Client: The target is the dinitrogenase iron-molybdenum cofactor biosynthesis domain-containing protein from Methylotuvimicrobium alcaliphilum, possibly one domain of it.
Target sequence: MTMKIAVASQNRKEVTGHTGRCRKFWIYRVEHESVTGKEILELTKEQSFHETSRLEPTPLDDINVLICGGIGDGLARRLAEKNIKVLVTKMIEPDLAIEAFLKGTLKTEPIEHHEHKH
Starting nanobody, numbered straight along its chain: QVQLVESGGGLVQAGGSLRLSCAASGRTSDLLTMGWFRQAPGKEREFVAAIQLIFGRTYYADSVKGRFTISRDNAKNTVYLQMNSLKPEDTAVYYCAASKSYDGDREGVGSYDYWGQGTQVTVSS

Backbone model:
Amino acid sequence: MTMKIAVASQNRKEVTGHTGRCRKFWIYRVEHESVTGKEILELTKEQSFHETSRLEPTPLDDINVLICGGIGDGLARRLAEKNIKVLVTKMIEPDLAIEAFLKGTLKTEPIEHHEHKH
Amino acid sequence: QVQLVESGGGLVQAGGSLRLSCAASGRTSDLLTMGWFRQAPGKEREFVAAIQLIFGRTYYADSVKGRFTISRDNAKNTVYLQMNSLKPEDTAVYYCAASKSYDGDREGVGSYDYWGQGTQVTVSS
């Protein structure tokens, strides 16, 4: 099984808690539960989740998992519609978060959803 | 809110096979683990098997290893328990469970947020 896992990391050192305005993401390629590649993806300001609608393509549309320090309910639903799993963590270092994720030990915070009125 | 509905239980002779299904509906996008527990009369609910929904990593109780297989159909939000080489001691109500947690004790009842109503499996001698 192969996957792409994005970690929101605006300063490239720490997991970012404000995913909607984050423009820098570490992209980890994973094969058979091992990391096989790591690269930085930088969105333009116009490509950020804050500046795009749910209908606009983004360079992150092909990831399987997003790891972040925080995410708004609306963005979480947008990503779920694209079959992207979101994990919110208090872990600070992206490599350690990926390591814990691959071992099945990453501690995550629930994404709370309210009954939504449309 | 997530609802879990089990099916596939029934009466079978020892040595036979059954396949249980658990369909999840509602806000299923937050689910990260699904599993099966069972409860025989007069006993505590016990862990049978679990599957992690991202990687598909599987976990089994020692008493069912090699005989039972848990799997998932991602398109249908459904998990399955294929039960082979059934024994009378496998007789129980089987419950599907689901969790929003990625980590934790997959064998503990307290680690699961949602539960089905259960399906009876009866294995005759």
Structures and outcomes here are all computed; no binding has been measured.

Client: The starting design serves as the first template, meaning the best design so far. One candidate pairs R27->P in CDR1, the first binding loop, with Y102->I in CDR3, the third. How does it compare?

Consultant: It is predicted to bind far worse, so the template stays unchanged. In the template, R27 hydrogen-bonds to the target's H113 and lies against it, though it also sits near the like-charged R77 of the target. The Y102 side chain hydrogen-bonds to the backbone of target F101 and rests on F101, G104 and L106. The candidate's pose is too uncertain to read new contacts from. Isoleucine has no aromatic ring to lay on that surface, which may matter, but the two mutations cannot be separated.

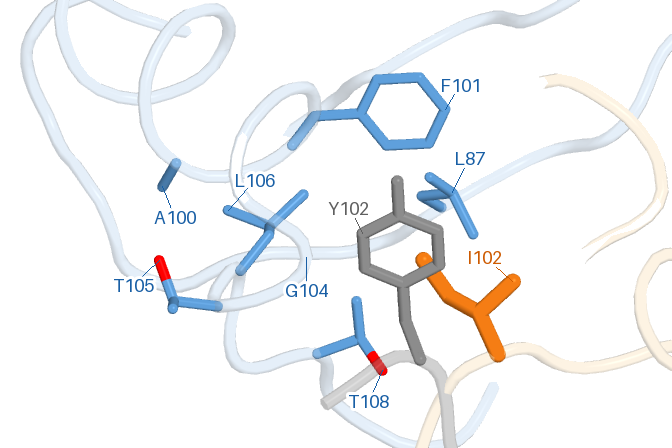
Close-up of Y102->I, with the old side chain in gray, the new one in orange and target residues including L87, F101, G104 and L106 in blue. Dashes in these pictures mark polar contacts in a single prediction; only those that persist from model to model count as bonds in the text.

Client: Next come S29->R in CDR1 and R106->K in CDR3. One adds a positive charge; the other keeps one on a different side chain. What happens?

Consultant: Predicted affinity is essentially unchanged, and the template is kept. S29 offers only a backbone hydrogen bond to the target's K85. R29 keeps that bond, forms a salt bridge with D73 and covers A80, but it also comes close to the positive charge of R77. R106 had a side-chain hydrogen bond to the backbone of target G104, while K106 makes only slight contact there. R27 and D30 also lose their hydrogen bonds to H113. The gains and losses may roughly cancel.

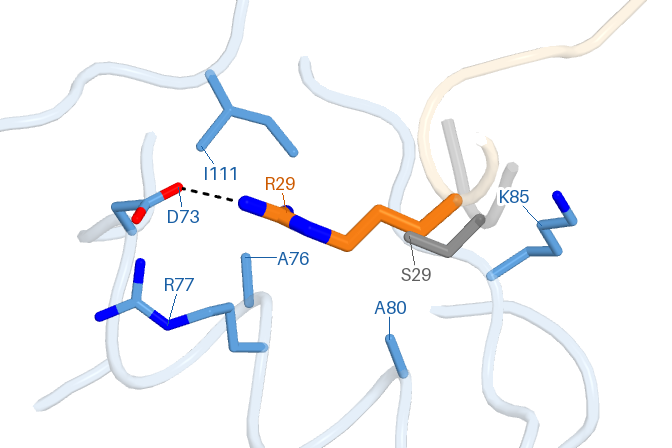
Close-up of S29->R, with target residues D73, R77, A80 and K85 among those drawn.

Client: What about two histidines, R57->H in CDR2, the second binding loop, and Y102->H in CDR3?

Consultant: This candidate strongly underperforms the template in silico and is dropped. R57 makes a salt bridge with the target's E33, and its side chain hydrogen-bonds to the backbone of L102. Y102 has the F101, G104 and L106 contacts already described. No reliable pose emerges for the double mutant, so what the histidines touch is unknown. Histidine is shorter than arginine and often uncharged, so a weakened link to E33 is a reasonable inference, though Y102->H may be equally responsible.

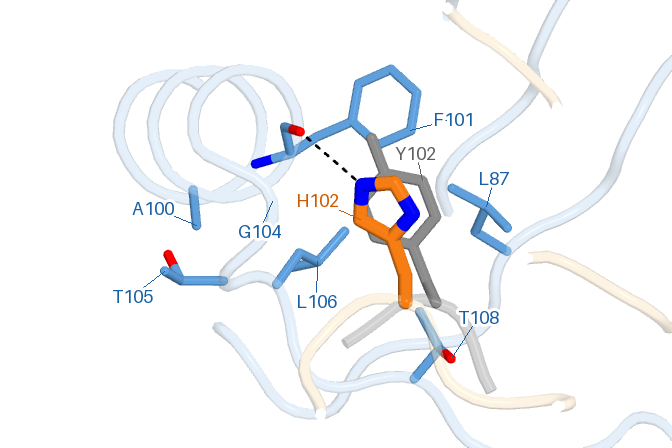
Close-up of Y102->H, with target residues L87, F101, G104 and L106 among those drawn.

Client: Now a single mutation in CDR2, F55->L, exchanging an aromatic side chain for a smaller aliphatic one. Does it matter?

Consultant: Yes, it is expected to be a stronger binder, and L55 enters the template. F55 lies against the target's M3, E33, F101 and L102. L55 keeps M3, F101 and L102, gives up E33 and reaches M1. Nearby, R57 gains contact with K103. Because this mutation stands alone, the predicted gain belongs to it. The likely reason is that a compact hydrophobic side chain suits this largely hydrophobic patch better than a bulky ring.

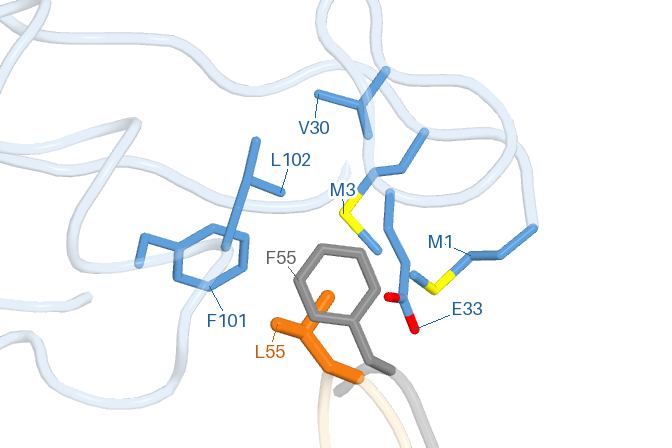
Close-up of F55->L, with target residues M1, M3, E33, F101 and L102 among those drawn.

Client: On the template with L55, I54->Y in CDR2 is combined with G104->I in CDR3. Both side chains grow. What is the verdict?

Consultant: The candidate outperforms the template in silico, and both mutations are carried forward. I54 touched the target's K85, L87 and F101; Y54 touches V65, K85 and F101. The binder's G104 had no lasting contact, whereas I104 forms a backbone-to-backbone hydrogen bond with the target's own G104. Elsewhere, L32 reaches K85, R57 reaches target G104, and the backbone of Y102 bonds to T108. Against that, R27 loses a salt bridge with D73, and S29 loses its backbone bond to K85. The contacts do not show which mutation drives the predicted gain.

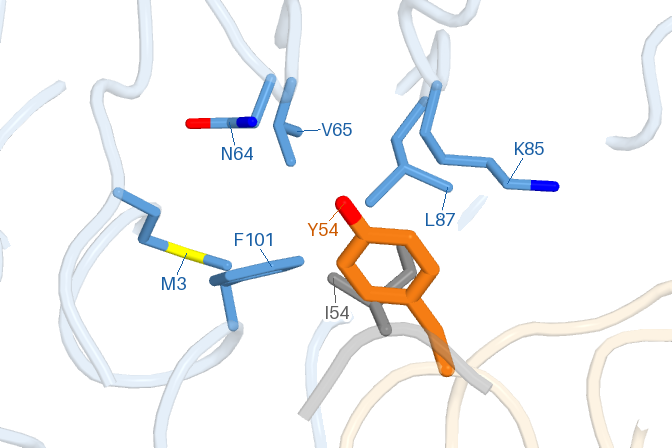
Close-up of I54->Y, with target residues V65, K85, L87 and F101 among those drawn.

Client: The next candidate takes Y54->A, cutting that side chain right back, and Y102->F, which removes only a hydroxyl. Where does it land?

Consultant: It is predicted to improve binding again, so A54 and F102 join L55 and I104 in the template. A54 loses V65 but still meets the target's K85 and F101. F102 keeps every surface Y102 covered, namely L87, F101, G104, L106 and T108, along with the backbone bond to T108. Only the side-chain hydrogen bond to the F101 backbone disappears. T28 and L31 gain backbone bonds to K85, while R57 loses contact with E33's surface and with G104. The retained aromatic ring may explain why losing the hydroxyl is tolerated, but the gain belongs to the pair.

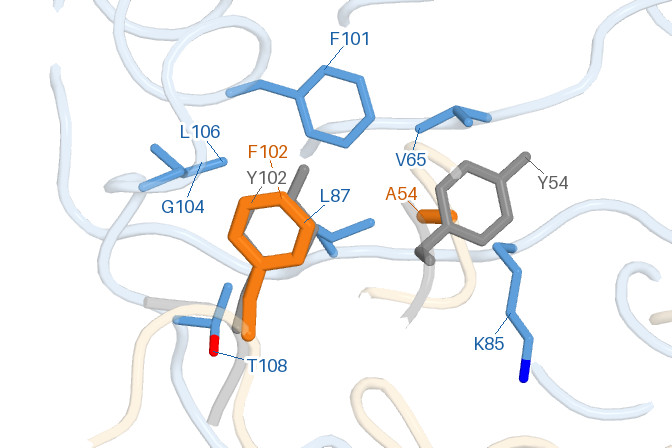
Close-up of Y54->A and Y102->F, with target residues V65, K85, F101, L106 and T108 among those drawn.

Client: T28->V in CDR1 replaces a polar side chain with a hydrophobic one of similar size. Any effect?

Consultant: None to speak of: predicted binding stays level, and the template keeps T28. The T28 backbone hydrogen-bonds to the target's K85. V28 loses that bond and comes only marginally near K85. The inference is that this bond adds little to predicted affinity.

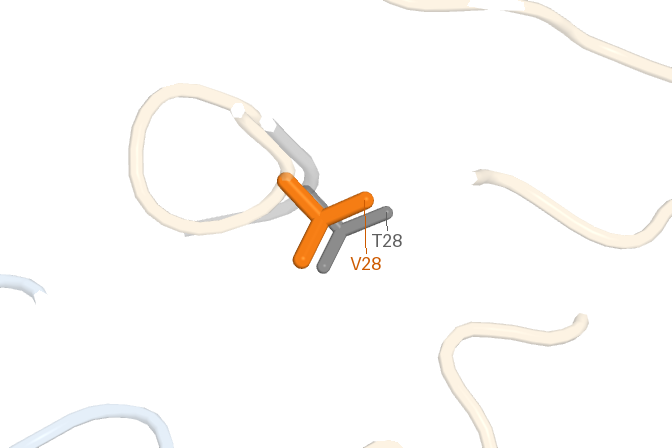
Close-up of T28->V, where no target residue is close enough to be drawn.

Client: And D103->N in CDR3, which removes a negative charge but keeps the side chain's size?

Consultant: The two are predicted to bind about equally well, so D103 remains in the template. D103 forms a salt bridge with the target's K107 and lies against T105. N103 gives up the salt bridge, stays against T105 and adds a side-chain hydrogen bond to that residue's backbone. One polar interaction probably makes up for the other.

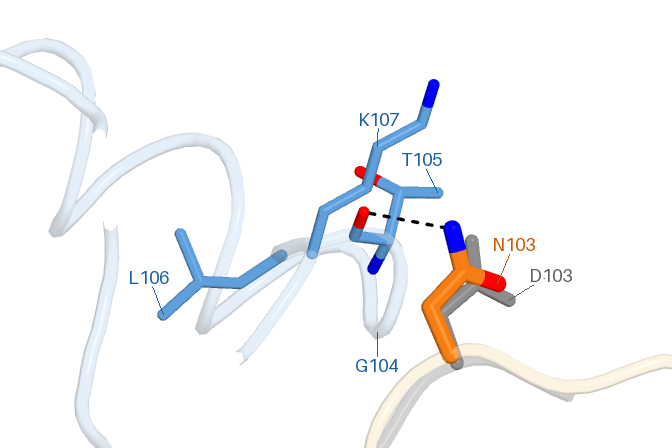
Close-up of D103->N, with target residues G104, T105, L106 and K107 drawn.

Client: Consider D30->G in CDR1 with F102->Y in CDR3, which restores the earlier hydroxyl.

Consultant: Predicted affinity decreases sharply, and neither mutation is kept. D30 only grazes the target's I111, while F102 spans L87, F101, G104, L106 and T108. The candidate cannot be placed with confidence. Since tyrosine occupied position 102 in earlier templates, and D30 contributes little visible contact, the template's contacts do not explain so large a fall.

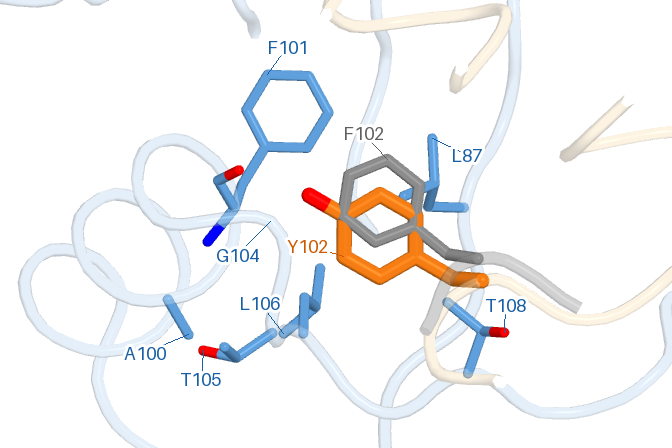
Close-up of F102->Y, laid onto the earlier design's pose, with target residues L87, F101, L106 and T108 among those drawn.

Client: R27->N in CDR1 removes a charge, and L55->Y in CDR2 brings back an aromatic ring. How do they do together?

Consultant: They are predicted to impair binding, though less drastically than the previous pair, and the template stands. R27 sits near the like-charged R77 of the target; N27 has only slight contact with H113. L55 touches F101 and L102, and Y55 adds M3 and E33. Yet T28 loses its backbone bond to K85, and R57 loses its side-chain bond to the K103 backbone. Tyrosine's bulk may suit this patch less well than leucine, but R27->N could share the blame.

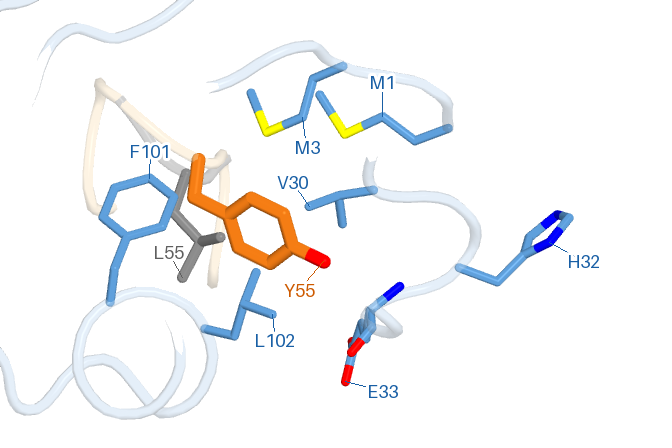
Close-up of L55->Y, with target residues M3, E33, F101 and L102 among those drawn.

Client: What if L55->I is tried alone, moving a branch without changing the side chain's size?

Consultant: In silico it matches the template, so L55 is retained. I55 rests on the same two target residues, F101 and L102. T28's backbone bond to K85 is lost, again without visible cost. The result fits the idea that position 55 wants a mid-sized aliphatic side chain, leucine or isoleucine.

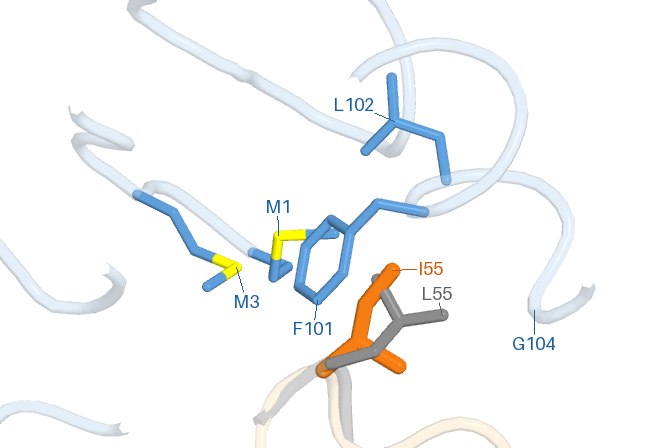
Close-up of L55->I, with target residues M1, M3, F101 and L102 among those drawn.

Client: Two neighbors in CDR1 change next, T28->N and S29->P. Is the loop sensitive here?

Consultant: Apparently not: the candidate is expected to bind about as well as the template, which is unchanged. N28 exchanges T28's backbone bond to K85 for contact with the target's H113. S29 had only faint contacts around A76, R77, A80, K85 and I111, and P29 has no lasting ones. L32 also loses T108. With so little contact at stake at 28 and 29, a level result is plausible.

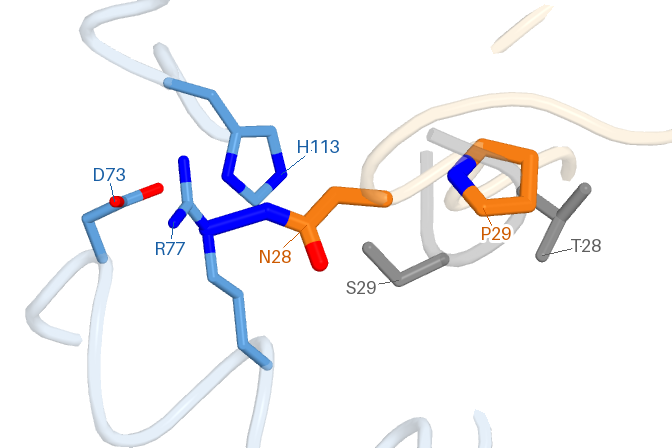
Close-up of T28->N and S29->P, with the old binder laid onto the new pose and target residues D73, R77 and H113 drawn.

Client: L31->D in CDR1 introduces a negative charge, while L55->F in CDR2 restores the original ring. What does the prediction say?

Consultant: A much weaker binder is expected, and the template holds. L31 gives a backbone hydrogen bond to the target's K85, and L55 covers F101 and L102. The candidate has no dependable pose. Phenylalanine was already less favored than leucine at 55 when compared alone in an earlier template, but how much of this loss comes from D31 cannot be told.

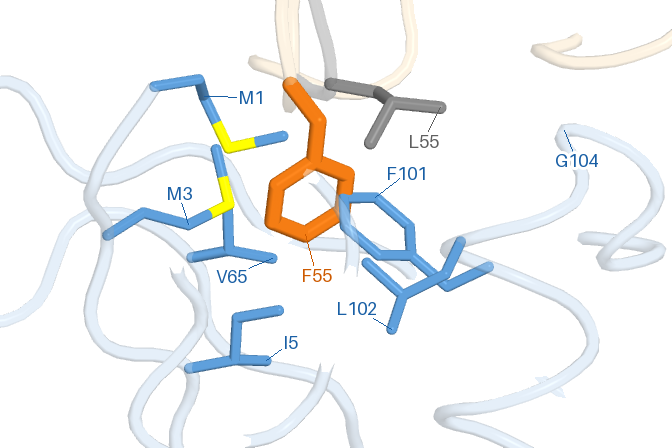
Close-up of L55->F, laid onto the earlier design's pose, with target residues M1, M3, F101 and L102 among those drawn.

Client: Then D30->T in CDR1 and F102->V in CDR3, the second giving up a ring for a small aliphatic group?

Consultant: The pair is predicted to bind far worse and is set aside. D30 barely meets the target's I111, whereas F102 covers L87, F101, G104, L106 and T108. The modelled pose is again unreliable. Valine is too small to cover as much surface as phenylalanine, which may be the main problem, although D30->T is not ruled out.

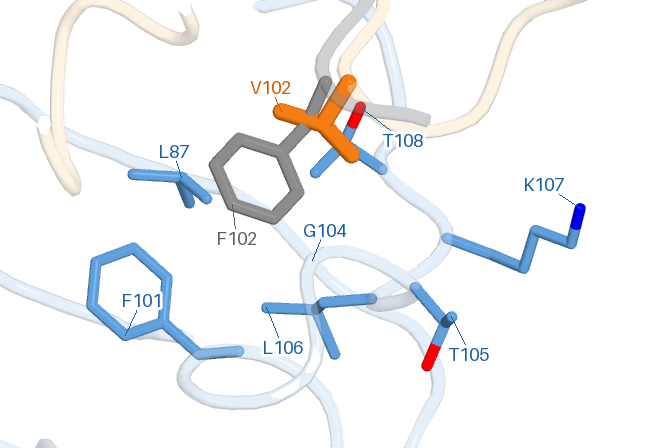
Close-up of F102->V, laid onto the earlier design's pose, with target residues L87, F101, L106 and T108 among those drawn.

Client: L55->M in CDR2 stays hydrophobic, and F102->N in CDR3 turns polar. Does that combination hold up?

Consultant: No, it underperforms the template in silico by a wide margin. M55 keeps the target's F101 and L102 and adds M1 and E33. N102 keeps the backbone bond to T108 and contact with that residue, and its side chain hydrogen-bonds to the L106 backbone. It loses its hold on the surfaces of L87, F101, G104 and L106, and D103 loses T105. A small polar side chain probably cannot replace the ring's hydrophobic contact, though L55->M may also contribute. The template is unchanged.

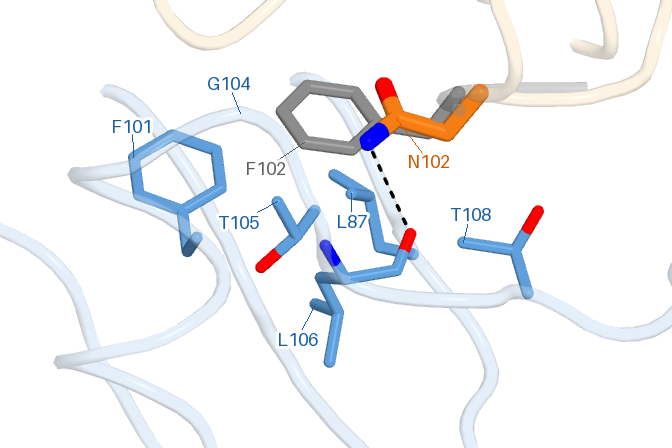
Close-up of F102->N, with target residues L87, F101, G104, L106 and T108 among those drawn.

Client: Two tyrosines now: R57->Y in CDR2 and F102->Y in CDR3.

Consultant: Binding is predicted to be severely impaired, so R57 and F102 stay. In the template, R57 forms the salt bridge with the target's E33, bonds through its side chain to the backbones of L102 and K103, and lies along K103. F102 has its usual broad contact. The candidate's pose cannot be trusted. Uncharged tyrosine cannot form the salt bridge with E33, a likely but unproven cause given the second mutation.

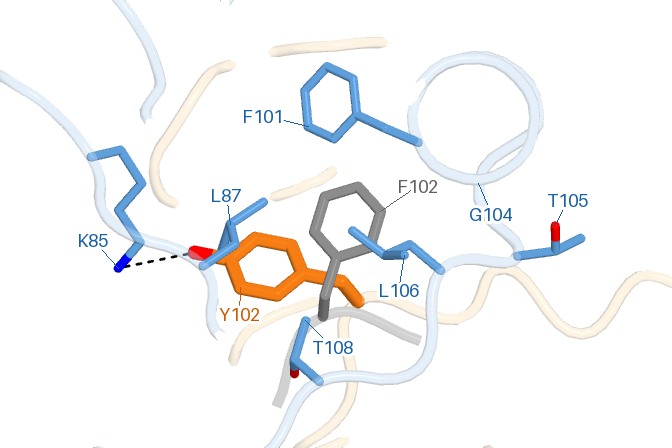
Close-up of F102->Y, with target residues L87, F101, G104, L106 and T108 among those drawn.

Client: D30->E and L31->V, side by side in CDR1, both look conservative. Are they?

Consultant: Not by this prediction: the candidate is expected to be a far weaker binder, and the template remains. D30 makes slight contact with the target's I111, and L31 supplies a backbone bond to K85. No trustworthy pose is available for the pair. Charge and hydrophobic character are both preserved, so the known contacts do not explain the drop.

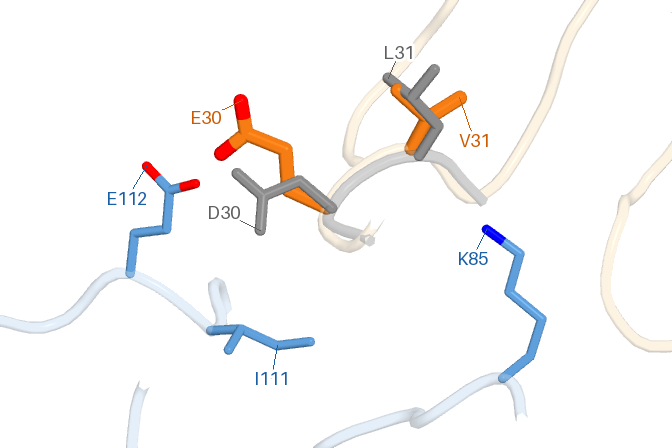
Close-up of D30->E and L31->V, laid onto the earlier design's pose, with target residues K85, I111 and E112 drawn.

Client: Finally for CDR1, L31->R alone, a long positive side chain in place of a hydrophobic one?

Consultant: It too is predicted to bind far worse, and here the loss belongs to one mutation. L31 bonds to the target's K85 through its backbone; the position of R31 is not reliably modelled. Repulsion between R31 and K85 is possible, but it would not account for the failed pair containing L31->D, so charge alone is not a full explanation. The template keeps L31.

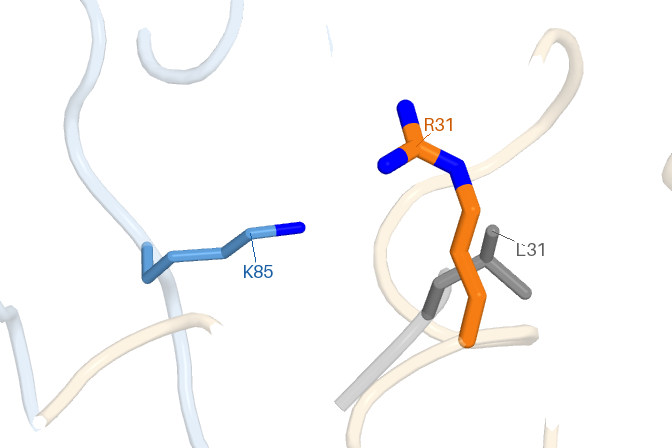
Close-up of L31->R, laid onto the earlier design's pose, with target residue K85 drawn.

Client: Which design is best overall, then?

Consultant: The one carrying A54, L55, F102 and I104, reached with Y54->A + Y102->F and not surpassed since. It is predicted to bind far better than the starting nanobody, and its modelled interface is confident.
Best design: QVQLVESGGGLVQAGGSLRLSCAASGRTSDLLTMGWFRQAPGKEREFVAAIQLALGRTYYADSVKGRFTISRDNAKNTVYLQMNSLKPEDTAVYYCAASKSFDIDREGVGSYDYWGQGTQVTVSS

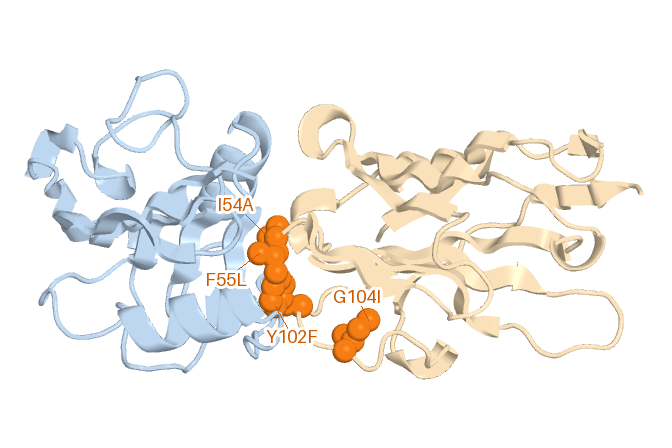
The whole final complex, with the target in pale blue, the binder in pale orange and the side chains that differ from the start as orange spheres.

Client: What does this target want from a binder?

Consultant: The predictions favor a hydrophobic center framed by a few polar anchors. At 102 in CDR3, they favor phenylalanine, whose ring covers the target's L87, F101, G104, L106 and T108. Isoleucine, histidine, valine and asparagine all appeared in much weaker candidates, but always with a second mutation. Tyrosine served in earlier templates, yet both pairs that restored it fell sharply.

At 55 in CDR2, a mid-sized aliphatic side chain suits F101 and L102: leucine beats phenylalanine in a direct comparison, and isoleucine equals leucine. Larger rings look unwise there, and methionine remains unproven. Arginine at 57 is worth keeping for its salt bridge with E33 and its bonds to the backbones of L102 and K103; both replacements failed, though in pairs. Leucine at 31 should also stay, since arginine alone is predicted to be very harmful, even if the contacts do not fully say why.

Alanine at 54 and isoleucine at 104 belong to the best design, but each arrived with a partner, so their separate value is uncertain. Position 28 tolerates valine, and 103 accepts aspartate or asparagine beside T105 and K107. Position 29 also looks permissive, judging from pairs. Position 30 deserves caution: every pair that changed it failed, without showing that it was the cause. Above all, avoid trading the hydrophobic contact at 102 for a small or polar side chain, and do not assume that more contacts mean stronger predicted binding.